Student: The target is an EthD domain-containing protein from Bacteroidota: MIKFTFLVQKLPGMSLDEFVDYHKNKHAPLFCSIPETELYVRKYVVNHPIVAEGFPKPIYDAVVEISFDSFEDFNTFFSSENYLTKVHPDEPNFFDTSNYIAMANNETVVKAGA

The starting nanobody is: QVQLVESGGGLVQAGDSLTLSCAASGRTDSIKVMGWFRQHPGKEREFVASIIWSNGYTYYADSVKGRFTISRDDVKNMVYLQMNSLKPEDTAVYYCAASLIVGGMESPNNFAYWGQGTQVTVSS

A model of the two together, with the target as the first chain:
Amino acid sequence: MIKFTFLVQKLPGMSLDEFVDYHKNKHAPLFCSIPETELYVRKYVVNHPIVAEGFPKPIYDAVVEISFDSFEDFNTFFSSENYLTKVHPDEPNFFDTSNYIAMANNETVVKAGA
Amino acid sequence: QVQLVESGGGLVQAGDSLTLSCAASGRTDSIKVMGWFRQHPGKEREFVASIIWSNGYTYYADSVKGRFTISRDDVKNMVYLQMNSLKPEDTAVYYCAASLIVGGMESPNNFAYWGQGTQVTVSS
């Protein structure tokens, strides 16, 4: 299982609260609504960085983690008809699609959650 | 391990058409997305068009929709940009780019391979 991480910034004209609300309540449900998500996506987590005392101000507005069984499944999902026609067109409604970063990760669970 | 070579740039008049070509060599079997980006003087690279290799699905920047067409020849490992109704604001260095992943097709950050660029100049 491979974890893919996406670092995104909100649209400049959107407030952080509007961005978080859209991501959680519009885009994420849309992402989950297509059949390809059930077929290929093993885990889908959205993280919204916060301003926390003593930490540097975040430069990204979301850190998205999506897990697949393989690079092949990742590429198949993101080239699928329902993703391309239903999910992808929604992306420019809330984040800067011209400047986000994608990376692949090997995940090692050093200590499991309680 | 992927090399990209652009050709077809030049000087044209406003309203003219021009076709850019990009030849891919090396590990071309691994390419998932081909795209065109452009860089205006003093600006960062901006997205123009991209094509998913496996299914031919295309995306265009709003500024070029209806005027530019991206296409591919998967036998020759070529991608083309047909530019019609050229405007002075289309003047830029045009770069061919390739990605081994499908995600992030509009973001230059997610393209690992780049050509040297070809100059397009549109005079009024």

How does it sit?

Tutor: Numbered sequentially, its CDR2 lies against target helix residues S79, L84 and H88. CDR3 reaches from target F74, N75 and F78 to the loop and strand at S98 through A102. All structures here are computed, so every effect on binding is a prediction rather than a measurement.

Student: What does N55E/N110I do? Both binder asparagines hydrogen-bond to target backbone, N55 at S79 and N110 at Y100 and A102.

Tutor: Predicted affinity falls sharply. E55 bonds to target S79, while I110 rests against Y100. Losing the backbone bonds may matter, but neither mutation is isolated.

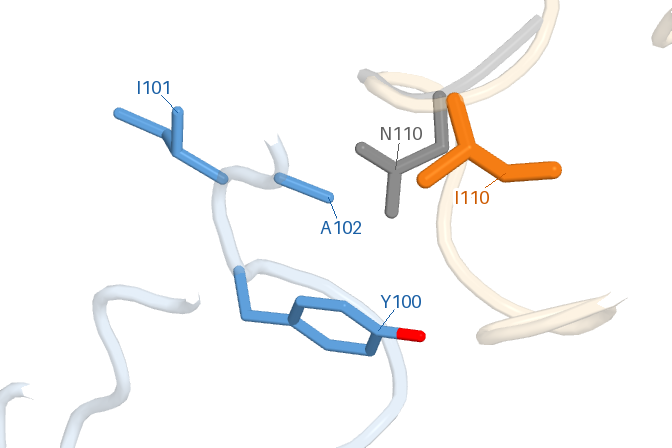
N110I beside target Y100, I101 and A102, with the old side chain gray, the new orange and the target blue. Here and below, any dashes link polar atoms that lie close in one sampled model; the description keeps to bonds found in a majority of the models.

Student: And Y57R/N110L? Besides N110, this replaces Y57, which lies against target L84 and bonds to its backbone.

Tutor: It scores below the start. R57 forms a salt bridge with target E81, and L110 contacts Y100 and A102. These apparently do not repay the lost backbone bonds.

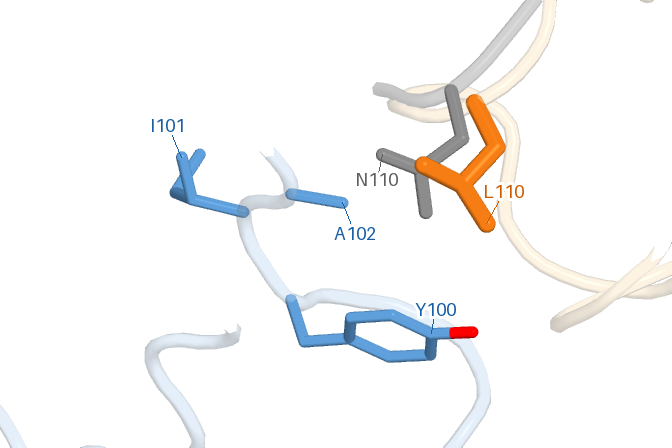
N110L beside target Y100, I101 and A102.

Student: What about V102T/S107P? V102 contacts target N75, F78 and S79; S107 touches target S98 and N99 and bonds to Y100's backbone.

Tutor: Computed binding goes down steeply, and no reliable pose emerges. Threonine adds polarity beside an aromatic ring and proline removes hydrogen-bond donors, so either could be responsible.

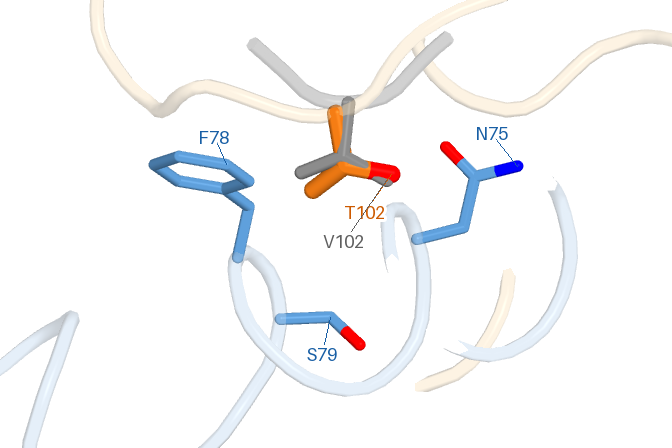
V102T laid onto the earlier pose, with target N75, F78 and S79.

Student: How does G104N/N110A fare? G104's backbone bonds to target Y100, on the strand N110 holds.

Tutor: It comes out far behind in the prediction. Its placement is too uncertain to read contacts, though position 104 may need glycine's small size or flexibility.

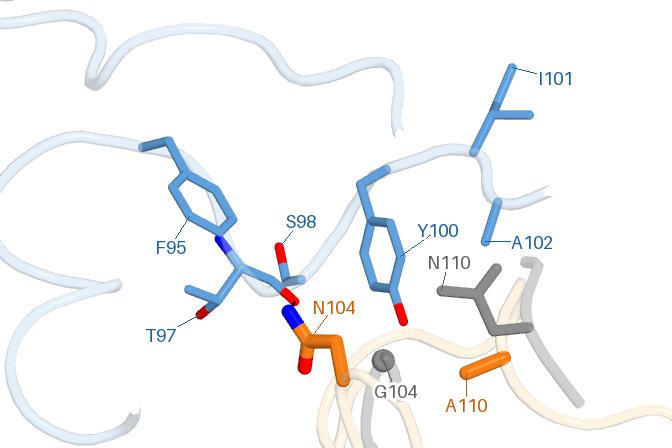
G104N/N110A with target F95, T97, S98 and Y100 through A102.

Student: And K32Q/V102P? Both original residues touch target N75, and V102's backbone also bonds to it.

Tutor: Predicted affinity is much lower. Q32 only grazes target N75, and P102 contacts F74, N75 and F78 without that bond. Proline's missing backbone NH is a plausible cause.

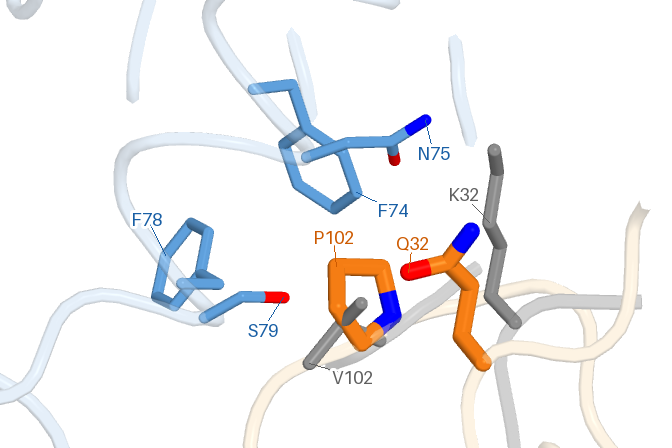
K32Q/V102P with target F74, N75, F78 and S79.

Student: What about Y59L/G103P? Y59 leans on target L84 and H88, while G103 skims target F74, F78 and Y100.

Tutor: Predicted affinity rises greatly, making this design the current lead. L59 keeps target H88, and P103 nestles against target F6, F74 and F78. Binder E106 and S107 gain bonds to target T97 and S98, respectively. Proline probably fills the aromatic patch and stiffens CDR3, though L59 may contribute.

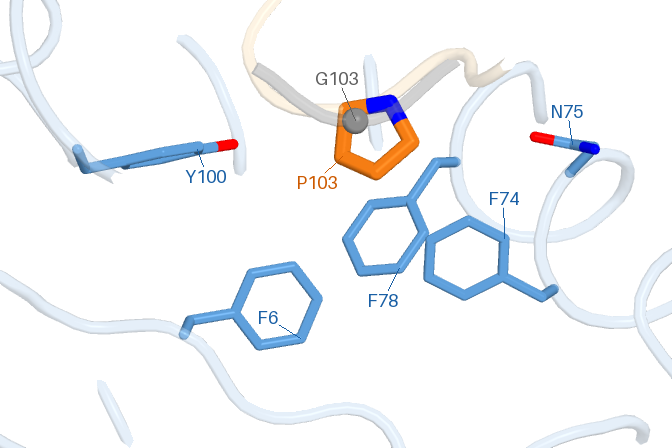
G103P with target F6, F74, N75, F78 and Y100.

Student: From that lead, what does I52L/N110S do? I52 touches target S79 and L84; N110 still bonds to the strand.

Tutor: It scores below the current lead. L52 loses target L84, S110 makes no stable contact, and binder Y57 loses its bond to L84. Both loops seem to loosen their hold.

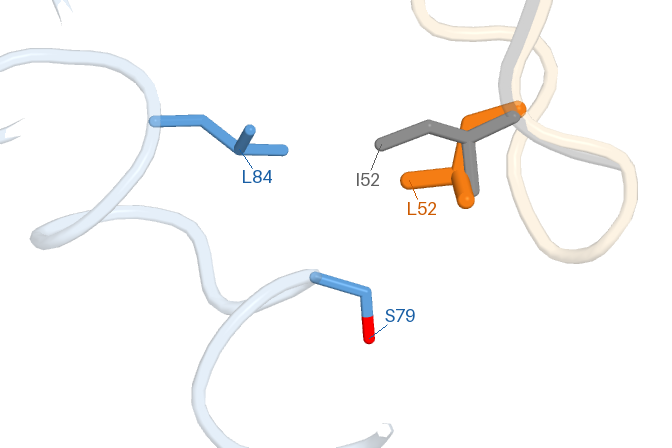
I52L beside target S79 and L84.

Student: And Y57N/N110D, replacing residues bonded to target backbone at L84, Y100 and A102?

Tutor: This design comes out far behind in the prediction, with no dependable pose. Removing an aromatic ring or placing negative charge near backbone carbonyls could each hurt.

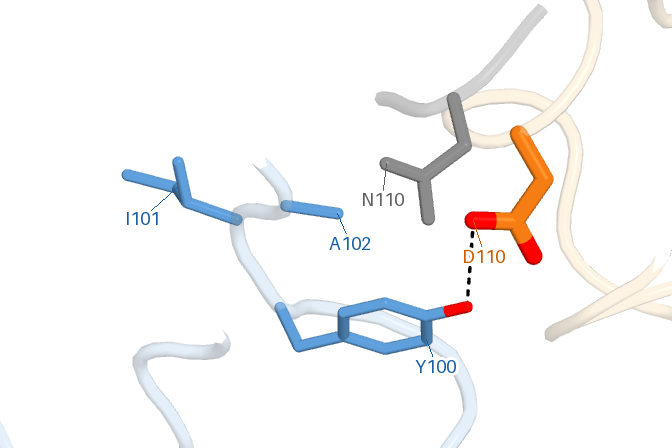
N110D beside target Y100, I101 and A102.

Student: How about P103E/S107L? P103 sits on the three target phenylalanines, and S107 bonds to target backbone at S98 and Y100.

Tutor: Computed binding goes down a long way. E103 keeps those aromatic neighbors and bonds to target Y100, but burying its charge is probably costly. L107 loses the serine's bonds, and binder E106 leaves target T97 and lies near the like-charged E91.

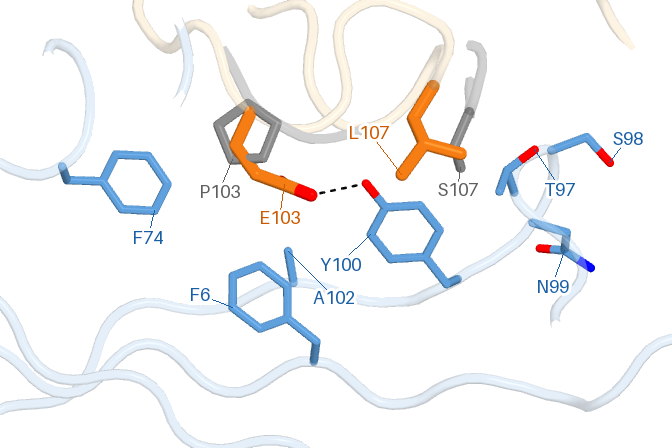
P103E/S107L with target F6, F74, T97 through Y100, and A102.

Student: What does S107N do alone, given those same serine bonds?

Tutor: Predicted affinity is higher, and this becomes the current lead. N107 lies against target S98 and Y100 and keeps the bond to Y100's backbone. Binder N109 gains one there too, while N110 switches to Y100's side chain. A better fit around Y100 may outweigh the losses, including P103's contact with target F6.

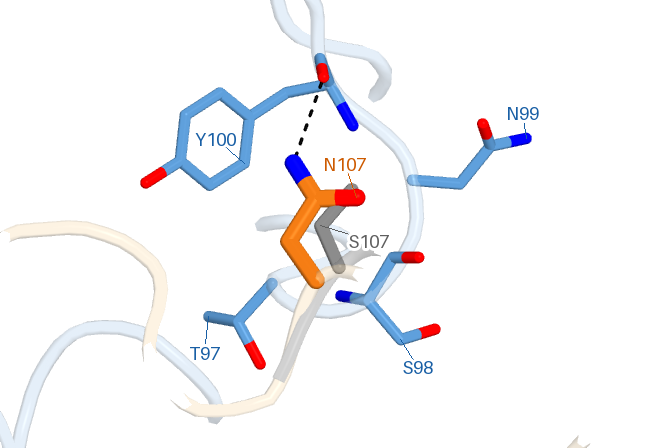
S107N with target T97, S98, N99 and Y100.

Student: And Y57Q? In this lead, Y57 simply rests on target L84.

Tutor: Predicted affinity falls heavily. Q57 touches L84 and bonds to its backbone, but binder I52 and N55 lose contacts with target S79, and L59 with H88. The tyrosine may help seat all of CDR2.

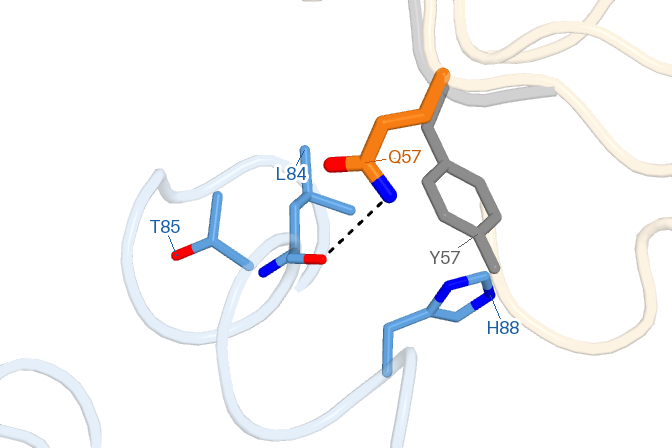
Y57Q with target L84, T85 and H88, the old binder laid onto the new pose.

Student: What about Y57R/P103G, where Y57 meets target L84 and P103 meets F74 and F78?

Tutor: It scores far below the current lead. R57 pairs with target E81, but G103 hardly reaches the aromatic patch. Both mutations probably cost something.

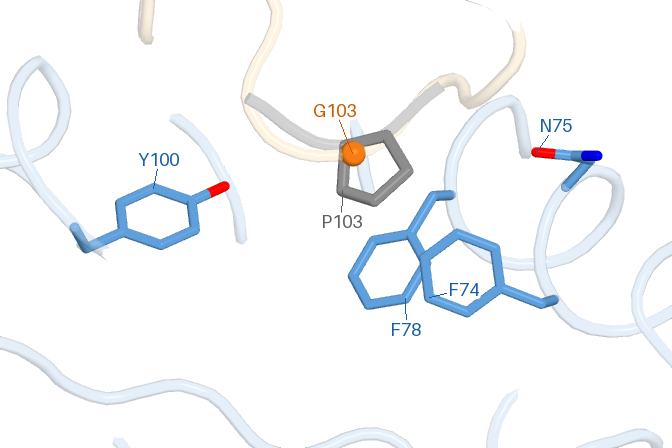
P103G with target F74, N75, F78 and Y100.

Student: And Y57R by itself, at that L84 contact?

Tutor: Predicted affinity is again much lower. R57 only brushes target L84, H88 and P89, and binder E106 loses its bond to H88. A flexible, charged chain seems a poor substitute for the ring.

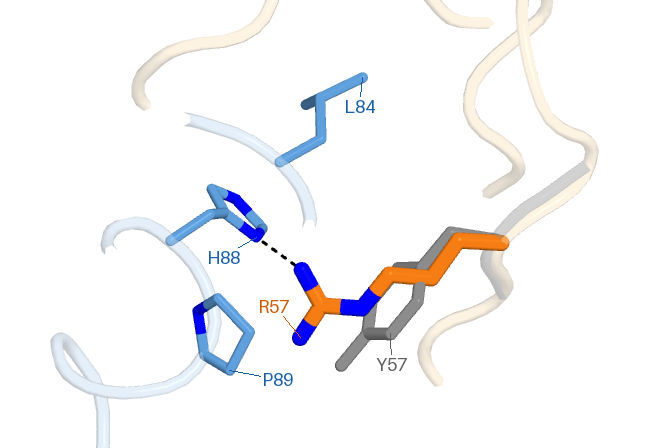
Y57R with target L84, H88 and P89, the old binder laid onto the new pose.

Student: How does Y57G/G104V fare? Y57 covers target L84, and G104's backbone bonds to target Y100.

Tutor: It comes out far behind in the prediction. G57 has no lasting contact, and V104 presses against Y100 without the bond. Lost packing and a crowded loop are both plausible causes.

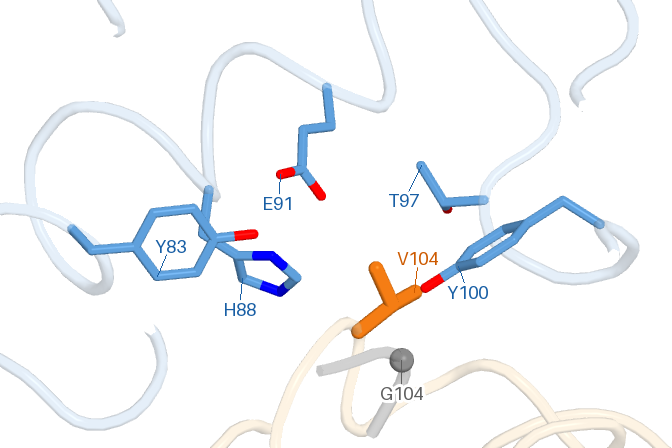
G104V with target Y83, H88, E91, T97 and Y100.

Student: What about S54G? S54 only grazes target S79.

Tutor: Computed binding is essentially unchanged, so the current lead stays. G54 makes no consistent contact, suggesting this position contributes little.

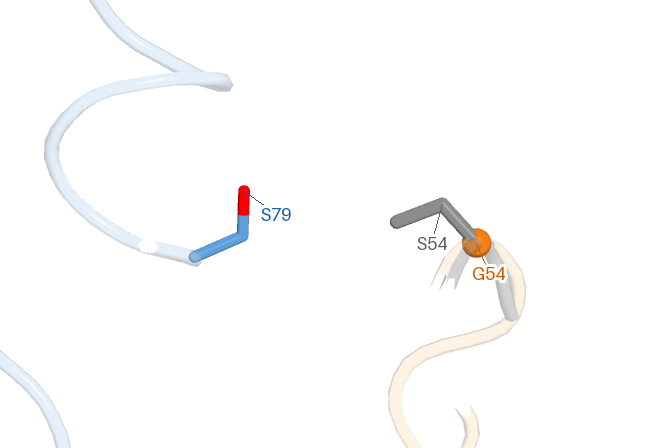
S54G beside target S79.

Student: And M105L/N110V? M105 has no stable target contact, while N110 bonds to target Y100.

Tutor: Computed binding goes up, and both mutations are kept. L105 lightly touches target L84, and V110 target A102. Such faint contacts do not explain the gain, and neither mutation can take the credit alone.

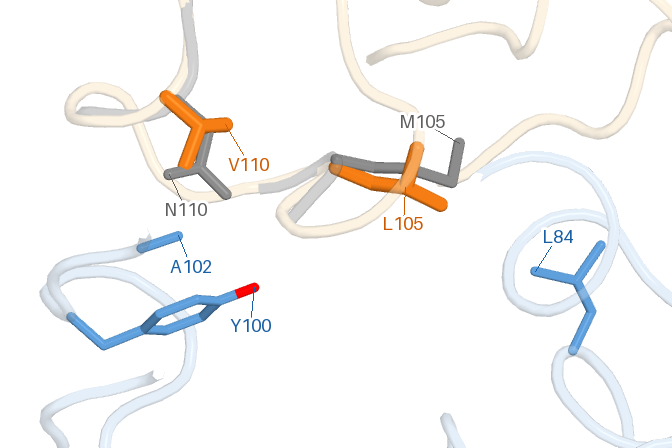
M105L/N110V with target L84, Y100 and A102.

Student: Which design is best overall?

Tutor: The one carrying Y59L/G103P/M105L/S107N/N110V, with a confidently modeled interface and predicted affinity far above the start: QVQLVESGGGLVQAGDSLTLSCAASGRTDSIKVMGWFRQHPGKEREFVASIIWSNGYTLYADSVKGRFTISRDDVKNMVYLQMNSLKPEDTAVYYCAASLIVPGLENPNVFAYWGQGTQVTVSS

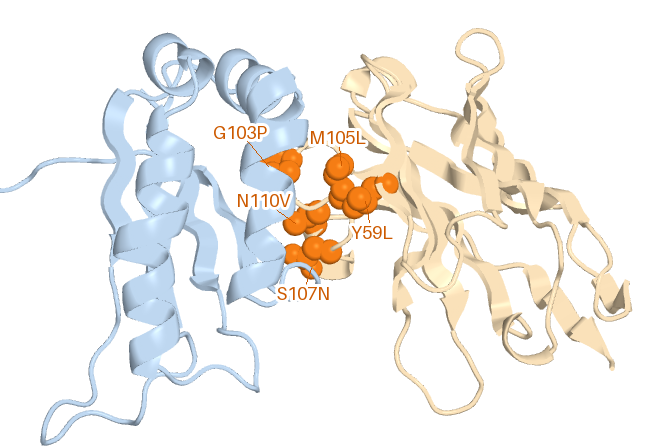
The final complex, with the target pale blue, the binder pale orange and mutated side chains as orange spheres.

Student: So what does this target want from a binder?

Tutor: The predictions favor compact nonpolar side chains against target F74 and F78, supplied by binder I101, V102 and P103. Beside them, they favor glycine at 104 and hydrogen-bonding residues: E106 for target H88 and T97, and N107 and N109 around target Y100. In CDR2, they favor aromatic Y57 and nonpolar I52 on target L84, with N55 bonding to S79 and L59 against H88.

Avoid glutamine or arginine at binder position 57. Charge at 103, side chains at 104, and threonine or proline at 102 also look unfavorable, though that evidence comes from paired mutations. Position 110 remains unsettled: valine is accepted alongside L105, but every other replacement appears in a design with lower predicted affinity.